# Side-chain substitutions at a nanobody interface with a winged helix-turn-helix regulator

The target is a bacterial winged helix-turn-helix transcriptional regulator.

Target sequence: MKTRENNTPALTREALESAAHCLRTLAHPIRLQIVALLLSDELTVGDLASACQVTPAAASTHLGLMKDRGILRAERRGREVYYLVDETAVSGIIDCLRNRFGQK

Starting nanobody, numbered sequentially like the target: QVQLQESGGGLVQPGGSLRLSCAASGSTFVFNIMGWYRQPPGKQREWVATIRLSGRTEYADSVKGRFAISRDNAKNTVYLQMNDLKPEDTAVYYCNAEGIFFESWGQGTQVTVSS

Predicted starting complex, target first:
């Protein structure tokens, strides 16, 4: 096993495949908005639907897709289901988008 | 363009109360975090309180138990109820709102606590 240099991990073929899968899953305006919200807050499906201006059914569909693809995990809390960001790369991706496309 | 407008500042005696309001306009809206900061005379701007879209709140130690932050998402407005005011609370108070890809600041409202 080769020792990696500090702060510059190598990108294996397997890593590139995983990165591409993650990016394909995030390539939708509503899904980007959802993960950005979930990085900073714990929100119900209803909260997310309202914030993204979609129906609860549409929000659930996006959330389920991202859960099935490993971006999110679901956690039941009482009668509500909460989704949490499970993919560690998401925060970096969102920060990059803020830098390139953010206002102000 | 998102614009934040504070109101409710003024002169009050020690032990008194004030309620600050901050209304956001010019956006389809939703701020995931809204909050209040203050700049005392001759000092750096410091954090006071934040409230998340979920309603979760956090406070600086110096104001816990005396200040209460709240928000009305339908009105795009955040409030700061300030009770038991002290001379050290004298400052310009600024509203802050963080959206997904932007941040905005208000112009500030003066709060003066003196005898």
């Amino acid at each position: 096993m080769k020792t990696r240099e500090n702060n510059t991990p190598a990108l294996t073929r397997e890593a590139l495949e995983s990165a591409a899968h993650c990016l394909r899953t995030l390539a939708h305006p509503i899904r980007l908005q959802i993960v950005a919200l979930l990085l900073s807050d714990e929100l119900t499906v209803g909260d997310l639907a309202s914030a993204c201006q979609v129906t609860p059914a549409a929000a659930s569909t996006h959330l389920g897709l991202m859960k099935d693809r490993g971006i999110l995990r679901a956690e039941r809390r009482g009668r509500e289901v909460y989704y949490l960001v499970d993919e560690t790369a998401v925060s970096g991706i969102i920060d990059c988008l803020r830098n390139r496309f953010g206002q102000k | 363009q998102v614009q934040l407008q504070e109101s409710g500042g003024g002169l009050v005696q020690p032990g008194g109360s004030l309620r600050l309001s901050c209304a956001a306009s010019g956006s389809t809206f939703v701020f995931n975090i809204m909050g209040w900061y203050r700049q005392p005379p001759g000092k750096q701007r410091e954090w006071v309180a934040t409230i998340r879209l979920s309603g979760r709140t956090e406070y600086a130690d110096s104001v816990k138990g005396r200040f209460a932050i709240s928000r009305d998402n339908a009105k795009n407005t955040v409030y700061l109820q300030m009770n038991d005011l002290k001379p050290e609370d004298t400052a310009v108070y600024y509203c802050n709102a963080e959206g997904i890809f932007f941040e905005s600041w208000g112009q500030g409202t003066q709060v003066t606590v003196s005898s």

All structures and binding outcomes described here are computational predictions, and none has been measured.

## Contacts around target Ser40 and Arg98

The first mutant is R52Y+F101K. In the nanobody's CDR2, Arg52 hydrogen-bonds to the backbone of target Ser40 and rests against target Asp41. In CDR3, Phe101 lies against target Leu97 and Arg98 and forms a main-chain hydrogen bond with target Gln103. When these mutations enter the starting sequence, predicted binding declines, and they are discarded. The mutant cannot be placed reliably on the target. Losing either the positive charge beside Asp41 or the aromatic ring could be responsible.

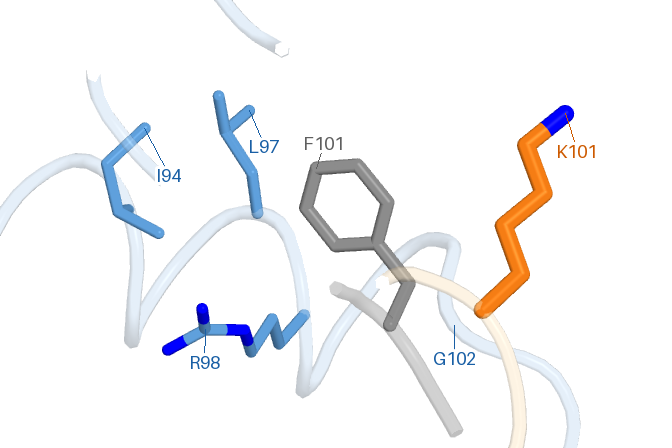
F101K near target Ile94, Leu97 and Arg98, with the old side chain in gray, the new one in orange and target residues in blue. In every panel, a dashed line is a polar contact in that particular model; only those that persist from model to model count as bonds in the text.

In N32P+R52K, the CDR1 residue Asn32 only grazes target Leu37, Ser40 and Asp41, while Arg52 engages the latter two. Next to the starting sequence, this mutant is predicted to bind better, and it becomes the parent sequence. Pro32 settles against Leu37, Lys52 preserves the arginine's contacts, and binder Arg56 gains a salt bridge to target Glu42. Proline plausibly suits the nonpolar leucine, although neither mutation is tested alone.

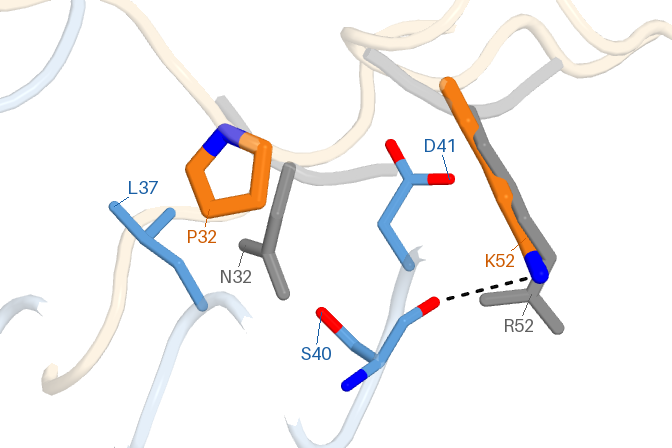
R52K and N32P beside target Leu37, Ser40 and Asp41.

V30R+I100L replaces Val30 of CDR1, which touches target Ala51, and Ile100 of CDR3, which contacts target Gln33, Ala36 and Leu37 and hydrogen-bonds through its backbone to target Arg98. The pair is predicted to reduce affinity and is set aside. Arg30 hydrogen-bonds to target Ser50, but the Ala51 contact, the packing of residue 100 against Leu37 and the Arg56 salt bridge disappear. The new bond apparently does not repay these losses.

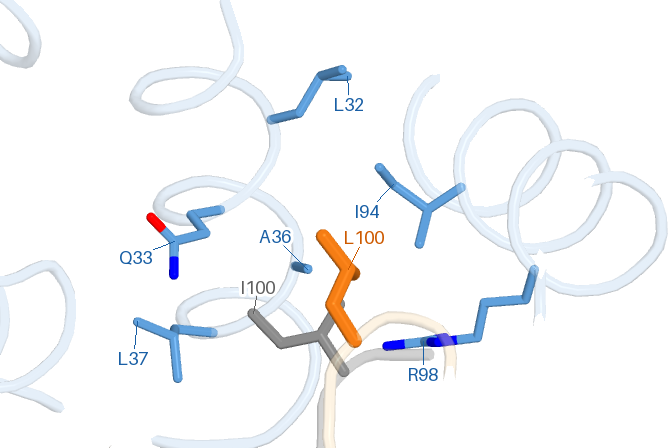
I100L among target Gln33, Ala36, Leu37 and Arg98.

## Contacts around target Ala51 and Gln103

V30I+S54E enlarges the valine beside target Ala51 and replaces Ser54 of CDR2, which hydrogen-bonds to target Asp41 through both backbone and side chain. The mutant behaves in the model as a severely compromised binder, so the parent sequence stands. No dependable complex emerges. Repulsion between Glu54 and Asp41 is a likely cause, though the larger Ile30 may contribute.

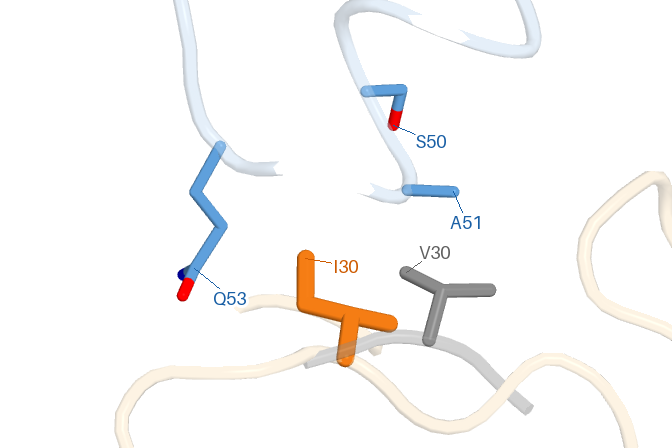
V30I near target Ser50, Ala51 and Gln53.

F101E+F102Y alters adjacent CDR3 rings: Phe101, against target Leu97 and Arg98, and Phe102, against target Gln103. With both introduced, predicted binding falls steeply, and neither is kept. The binding mode is unresolved. Glutamate might seem a natural partner for Arg98, but it sacrifices a broad hydrophobic surface, probably a greater disturbance than the hydroxyl added at position 102.

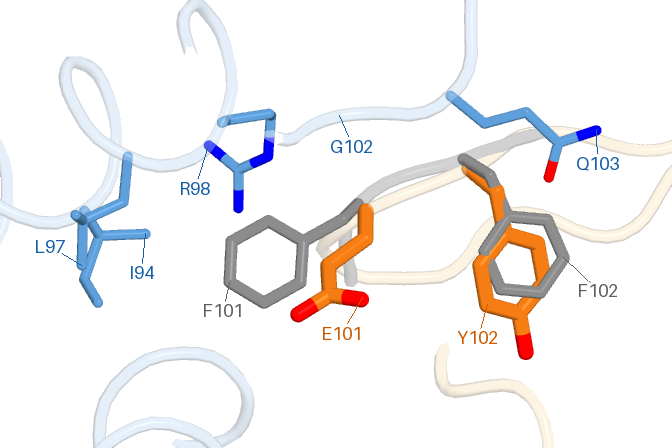
F101E and F102Y, superimposed on the parent's pose, near target Leu97, Arg98 and Gln103.

F29A+V30P changes CDR1, where Phe29 merely brushes target Ala51 and Gln53 and Val30 rests on Ala51. Compared with the parent sequence, the mutant has better predicted binding and takes its place. Ala29 now sits against Gln53, and Pro30 covers both Ser50 and Ala51 of the target. Compact residues may let the loop approach more closely, with proline restraining its shape. This seems to outweigh the loss of binder Thr28's backbone bond to Gln53 and of CDR3 contacts with target Ala36 and Leu97.

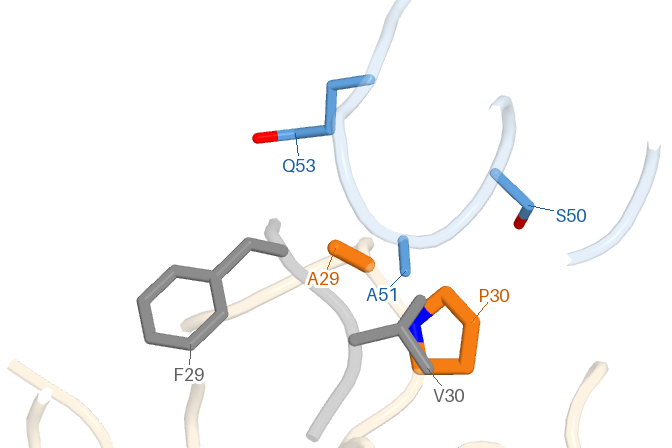
V30P and F29A beside target Ser50, Ala51 and Gln53.

R56Q+F101Q replaces Arg56 of CDR2, now without a persistent partner, and Phe101, which still meets target Arg98 and Gln103. The combination is computed to be strongly affinity-reducing and is dropped. No credible pose is found. Lysine, glutamate and glutamine at position 101 have all accompanied this result, suggesting that the ring matters, although each comes with another mutation.

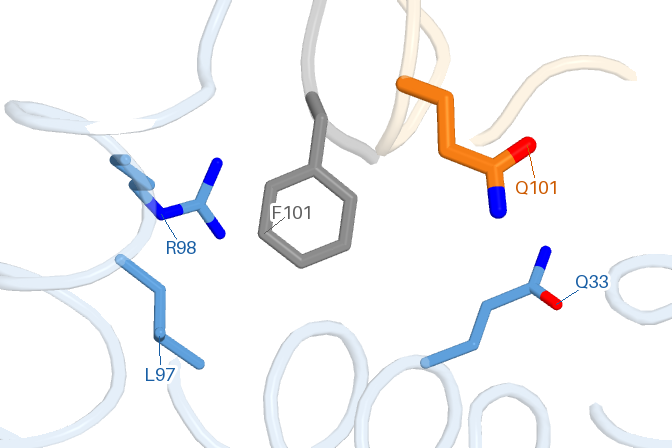
F101Q near target Gln33, Leu97 and Arg98.

A29Q+R56S lengthens the alanine against target Gln53 and shortens the unpartnered Arg56. The mutant is modelled as a much weaker binder and is not retained. Gln29 keeps the Gln53 contact and hydrogen-bonds to target Gln33, while Ser56 finds no partner. The Thr28 bond and the CDR3 contacts with target Ala36 and Leu97 return, but Pro30 leaves target Ser50. These contacts do not explain so large a decline; Arg56 may help through longer-range attraction to the target's acidic loop.

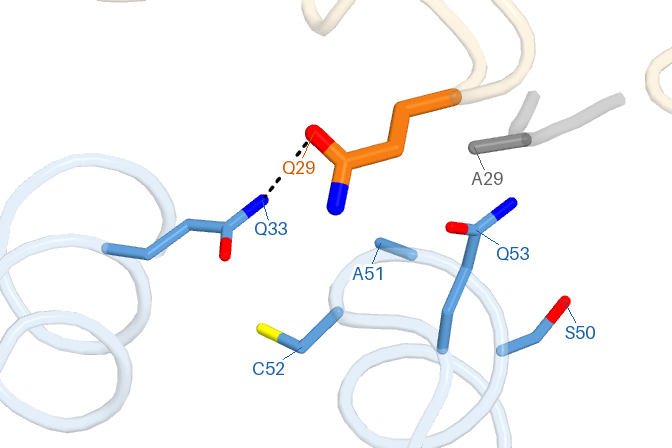
A29Q among target Gln33, Ser50, Ala51 and Gln53.

## The target's Asp41 loop and the Leu37 helix

K52L+I100Q exchanges the lysine at target Ser40 and Asp41 for a nonpolar residue, and the isoleucine at target Gln33 and Leu37 for a polar one. When the pair enters the parent sequence, expected binding declines sharply, and it is rejected. The complex cannot be modelled with confidence. Either mismatch could suffice, since leucine cannot donate the side-chain hydrogen bond and glutamine complements Leu37 poorly.

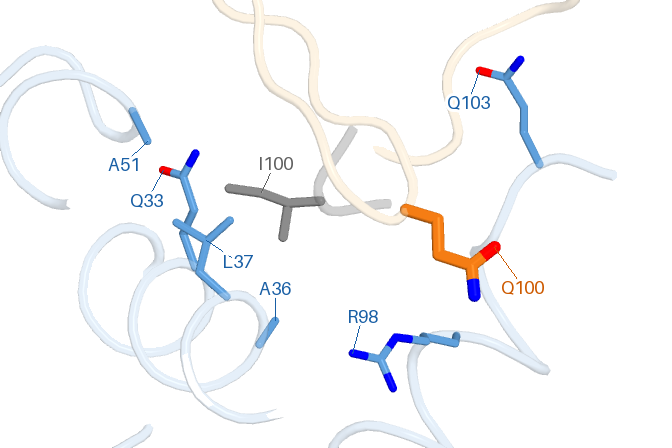
I100Q near target Gln33, Ala36, Leu37 and Arg98.

K52E+L53R changes the same lysine and its neighbour Leu53, which lies against target Leu43 and Asp47 and bonds through its backbone to target Asp41. Relative to the parent sequence, which is kept, the mutant is predicted to bind far worse. Its position on the target is uncertain. Glu52 would bring like charges together at Asp41, while Arg53, despite the nearby Asp47, would give up leucine's hydrophobic fit.

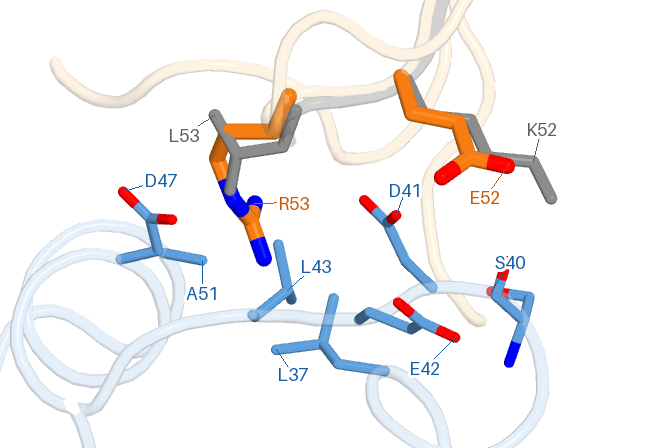
L53R and K52E, overlaid on the parent's pose, near target Ser40, Asp41, Leu43 and Asp47.

P30V+I100L restores valine where proline covers target Ser50 and Ala51, and again alters the isoleucine at target Gln33 and Leu37. The predicted effect is reduced affinity, and the parent sequence is unchanged. Val30 scarcely reaches either of proline's partners. Leu100 keeps the isoleucine's contacts and adds target Ala36 and a backbone bond to Arg98, while Phe101 regains target Leu97. Looser CDR1 packing may account for the decline, but the leucine cannot be excluded.

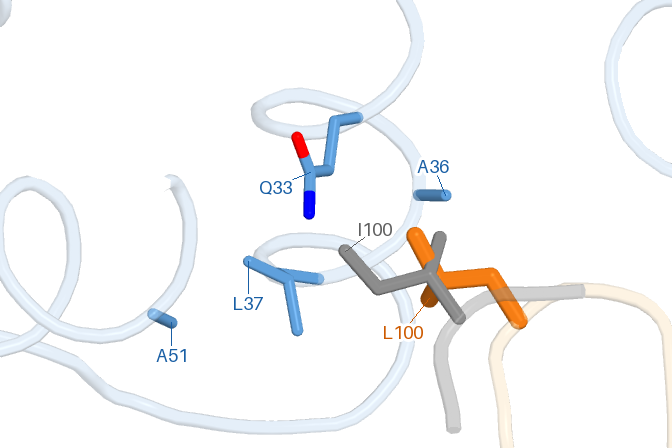
I100L beside target Gln33, Ala36 and Leu37.

L53M+S54I replaces both CDR2 residues whose backbones bond to target Asp41, the first of which also contacts target Leu43 and Asp47. The mutant emerges as a badly compromised binder in the prediction and is abandoned. No reliable arrangement is obtained. Isoleucine lacks serine's hydroxyl and would crowd the carboxylate with a nonpolar group, which seems more disruptive than the conservative methionine.

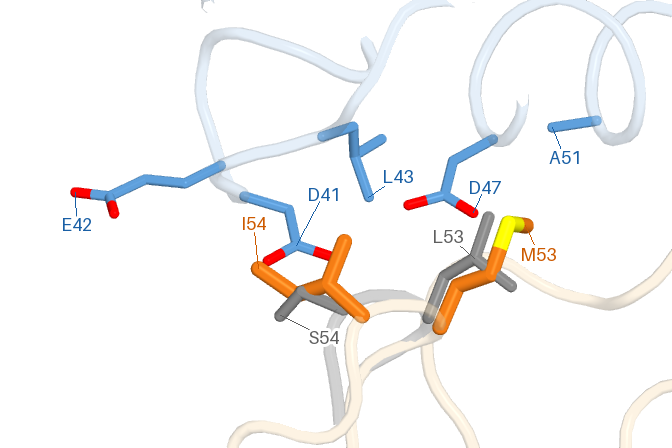
L53M and S54I, placed in the parent's pose, near target Asp41, Leu43 and Asp47.

## CDR3 and the margins of the interface

P32Y+F102R replaces the proline against target Leu37 and Phe102, which now only skims target Gln103. On introducing these mutations, computed binding drops markedly, and they are not adopted. Tyr32 still meets Leu37, Arg102 remains marginal, and CDR3 regains target Ala36 and Leu97. The contacts offer no clear explanation, though lost loop rigidity or positive charge in the vicinity of target Arg98 might contribute.

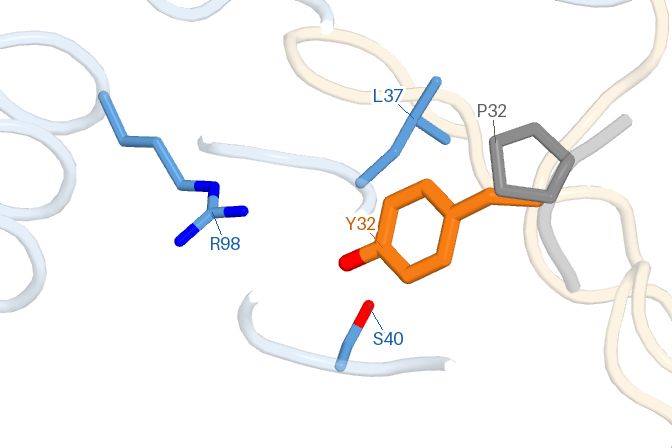
P32Y near target Leu37, Ser40 and Arg98.

M34L+F102D changes Met34 of CDR1, which has no lasting contact with the target, and the same peripheral Phe102. Against the parent sequence, this mutant is predicted to bind better, and it becomes the new parent. Leu34 stays clear of the target, and Asp102 hardly reaches target Gln103. Phe101, however, exchanges its main-chain bond with Gln103 for packing against target Gln33 and Ala36. The benefit is probably indirect, through reseating of this ring, and cannot be assigned to either mutation.

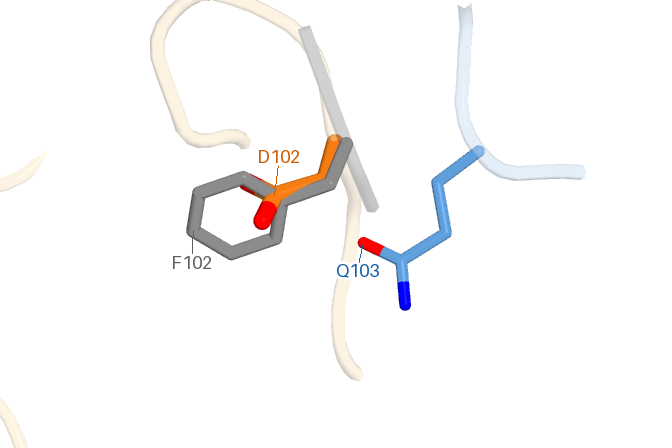
F102D beside target Gln103.

L53I+I100L swaps isomers at Leu53, against target Leu43 and Asp47, and at Ile100, which contacts target Gln33 and Leu37 and bonds to Arg98. The mutations are predicted to be affinity-reducing and are discarded. Both new residues retain those contacts, and Leu100 adds target Ala36. Phe101 leaves Gln33 and Ala36 and returns to target Leu97 and Gln103, suggesting that leucine competes with the ring for space.

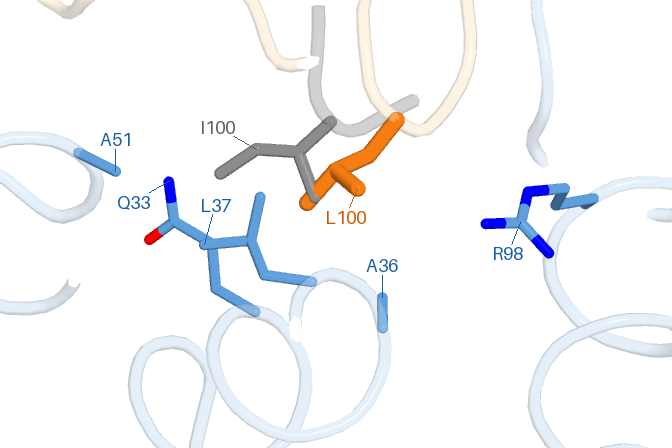
I100L among target Gln33, Ala36, Leu37 and Arg98.

F31Y+I100L pairs the same change at Ile100 with a mutation of Phe31, a CDR1 residue lacking any consistent target partner. The mutant behaves computationally as a weaker binder and is not carried forward. Tyr31 remains unengaged, Leu100 again reaches target Ala36, Phe101 again loses target Gln33 and Ala36 while regaining its Gln103 bond, and Leu53 loses target Asp47. Every mutant containing I100L fares worse than its parent, which implicates leucine without isolating it.

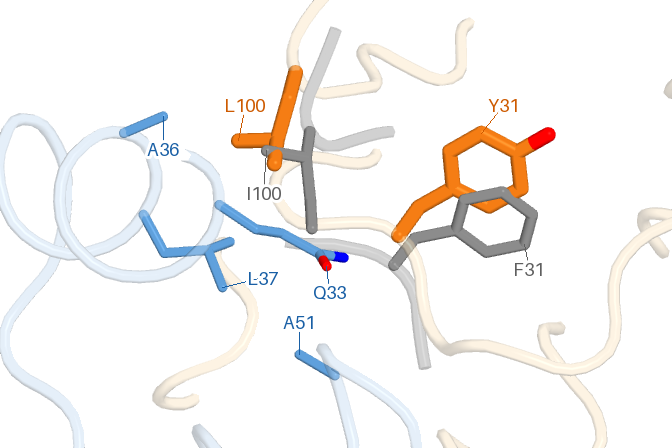
I100L and F31Y near target Gln33, Ala36, Leu37 and Ala51.

## The interface as a whole

The best design carries F29A+V30P+N32P+M34L+R52K+F102D. It is predicted to bind far better than the starting nanobody, with moderate confidence in the modelled interface.

Final sequence: QVQLQESGGGLVQPGGSLRLSCAASGSTAPFPILGWYRQPPGKQREWVATIKLSGRTEYADSVKGRFAISRDNAKNTVYLQMNDLKPEDTAVYYCNAEGIFDESWGQGTQVTVSS

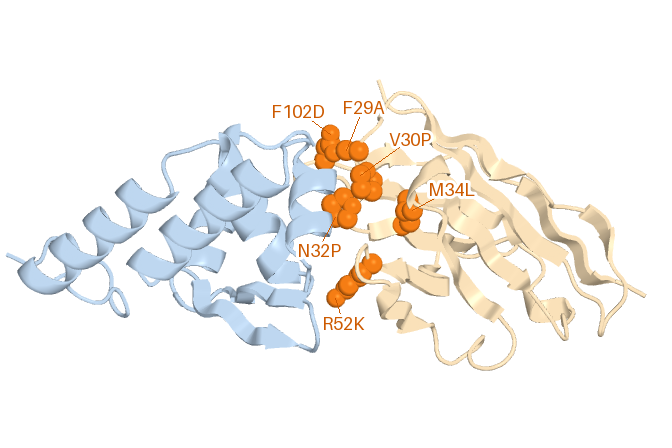
The final complex, with the target in pale blue, the nanobody in pale orange and side chains that differ from the start as orange spheres.

The predictions favor contacts from all three binder loops, although paired mutations leave individual preferences provisional. In CDR1, they favor compact residues: Ala29 against target Gln53, which Thr28 also hydrogen-bonds, Pro30 over target Ser50 and Ala51, and Pro32 against target Leu37. In CDR2, they favor a basic donor at position 52 for target Ser40 and Asp41, leucine at 53 against target Leu43 and Asp47, and a small hydroxyl at 54 for Asp41. Arg56 appears worth keeping. In CDR3, they favor β-branched Ile100 against target Gln33 and Leu37 and aromatic Phe101 against target Gln33, Ala36 and Arg98, while peripheral position 102 accepts aspartate.

The same predictions argue against acidic or nonpolar replacements at binder positions 52 and 54, polar residues at 100 and 101, leucine at 100, and bulky side chains at 29, 30 and 32.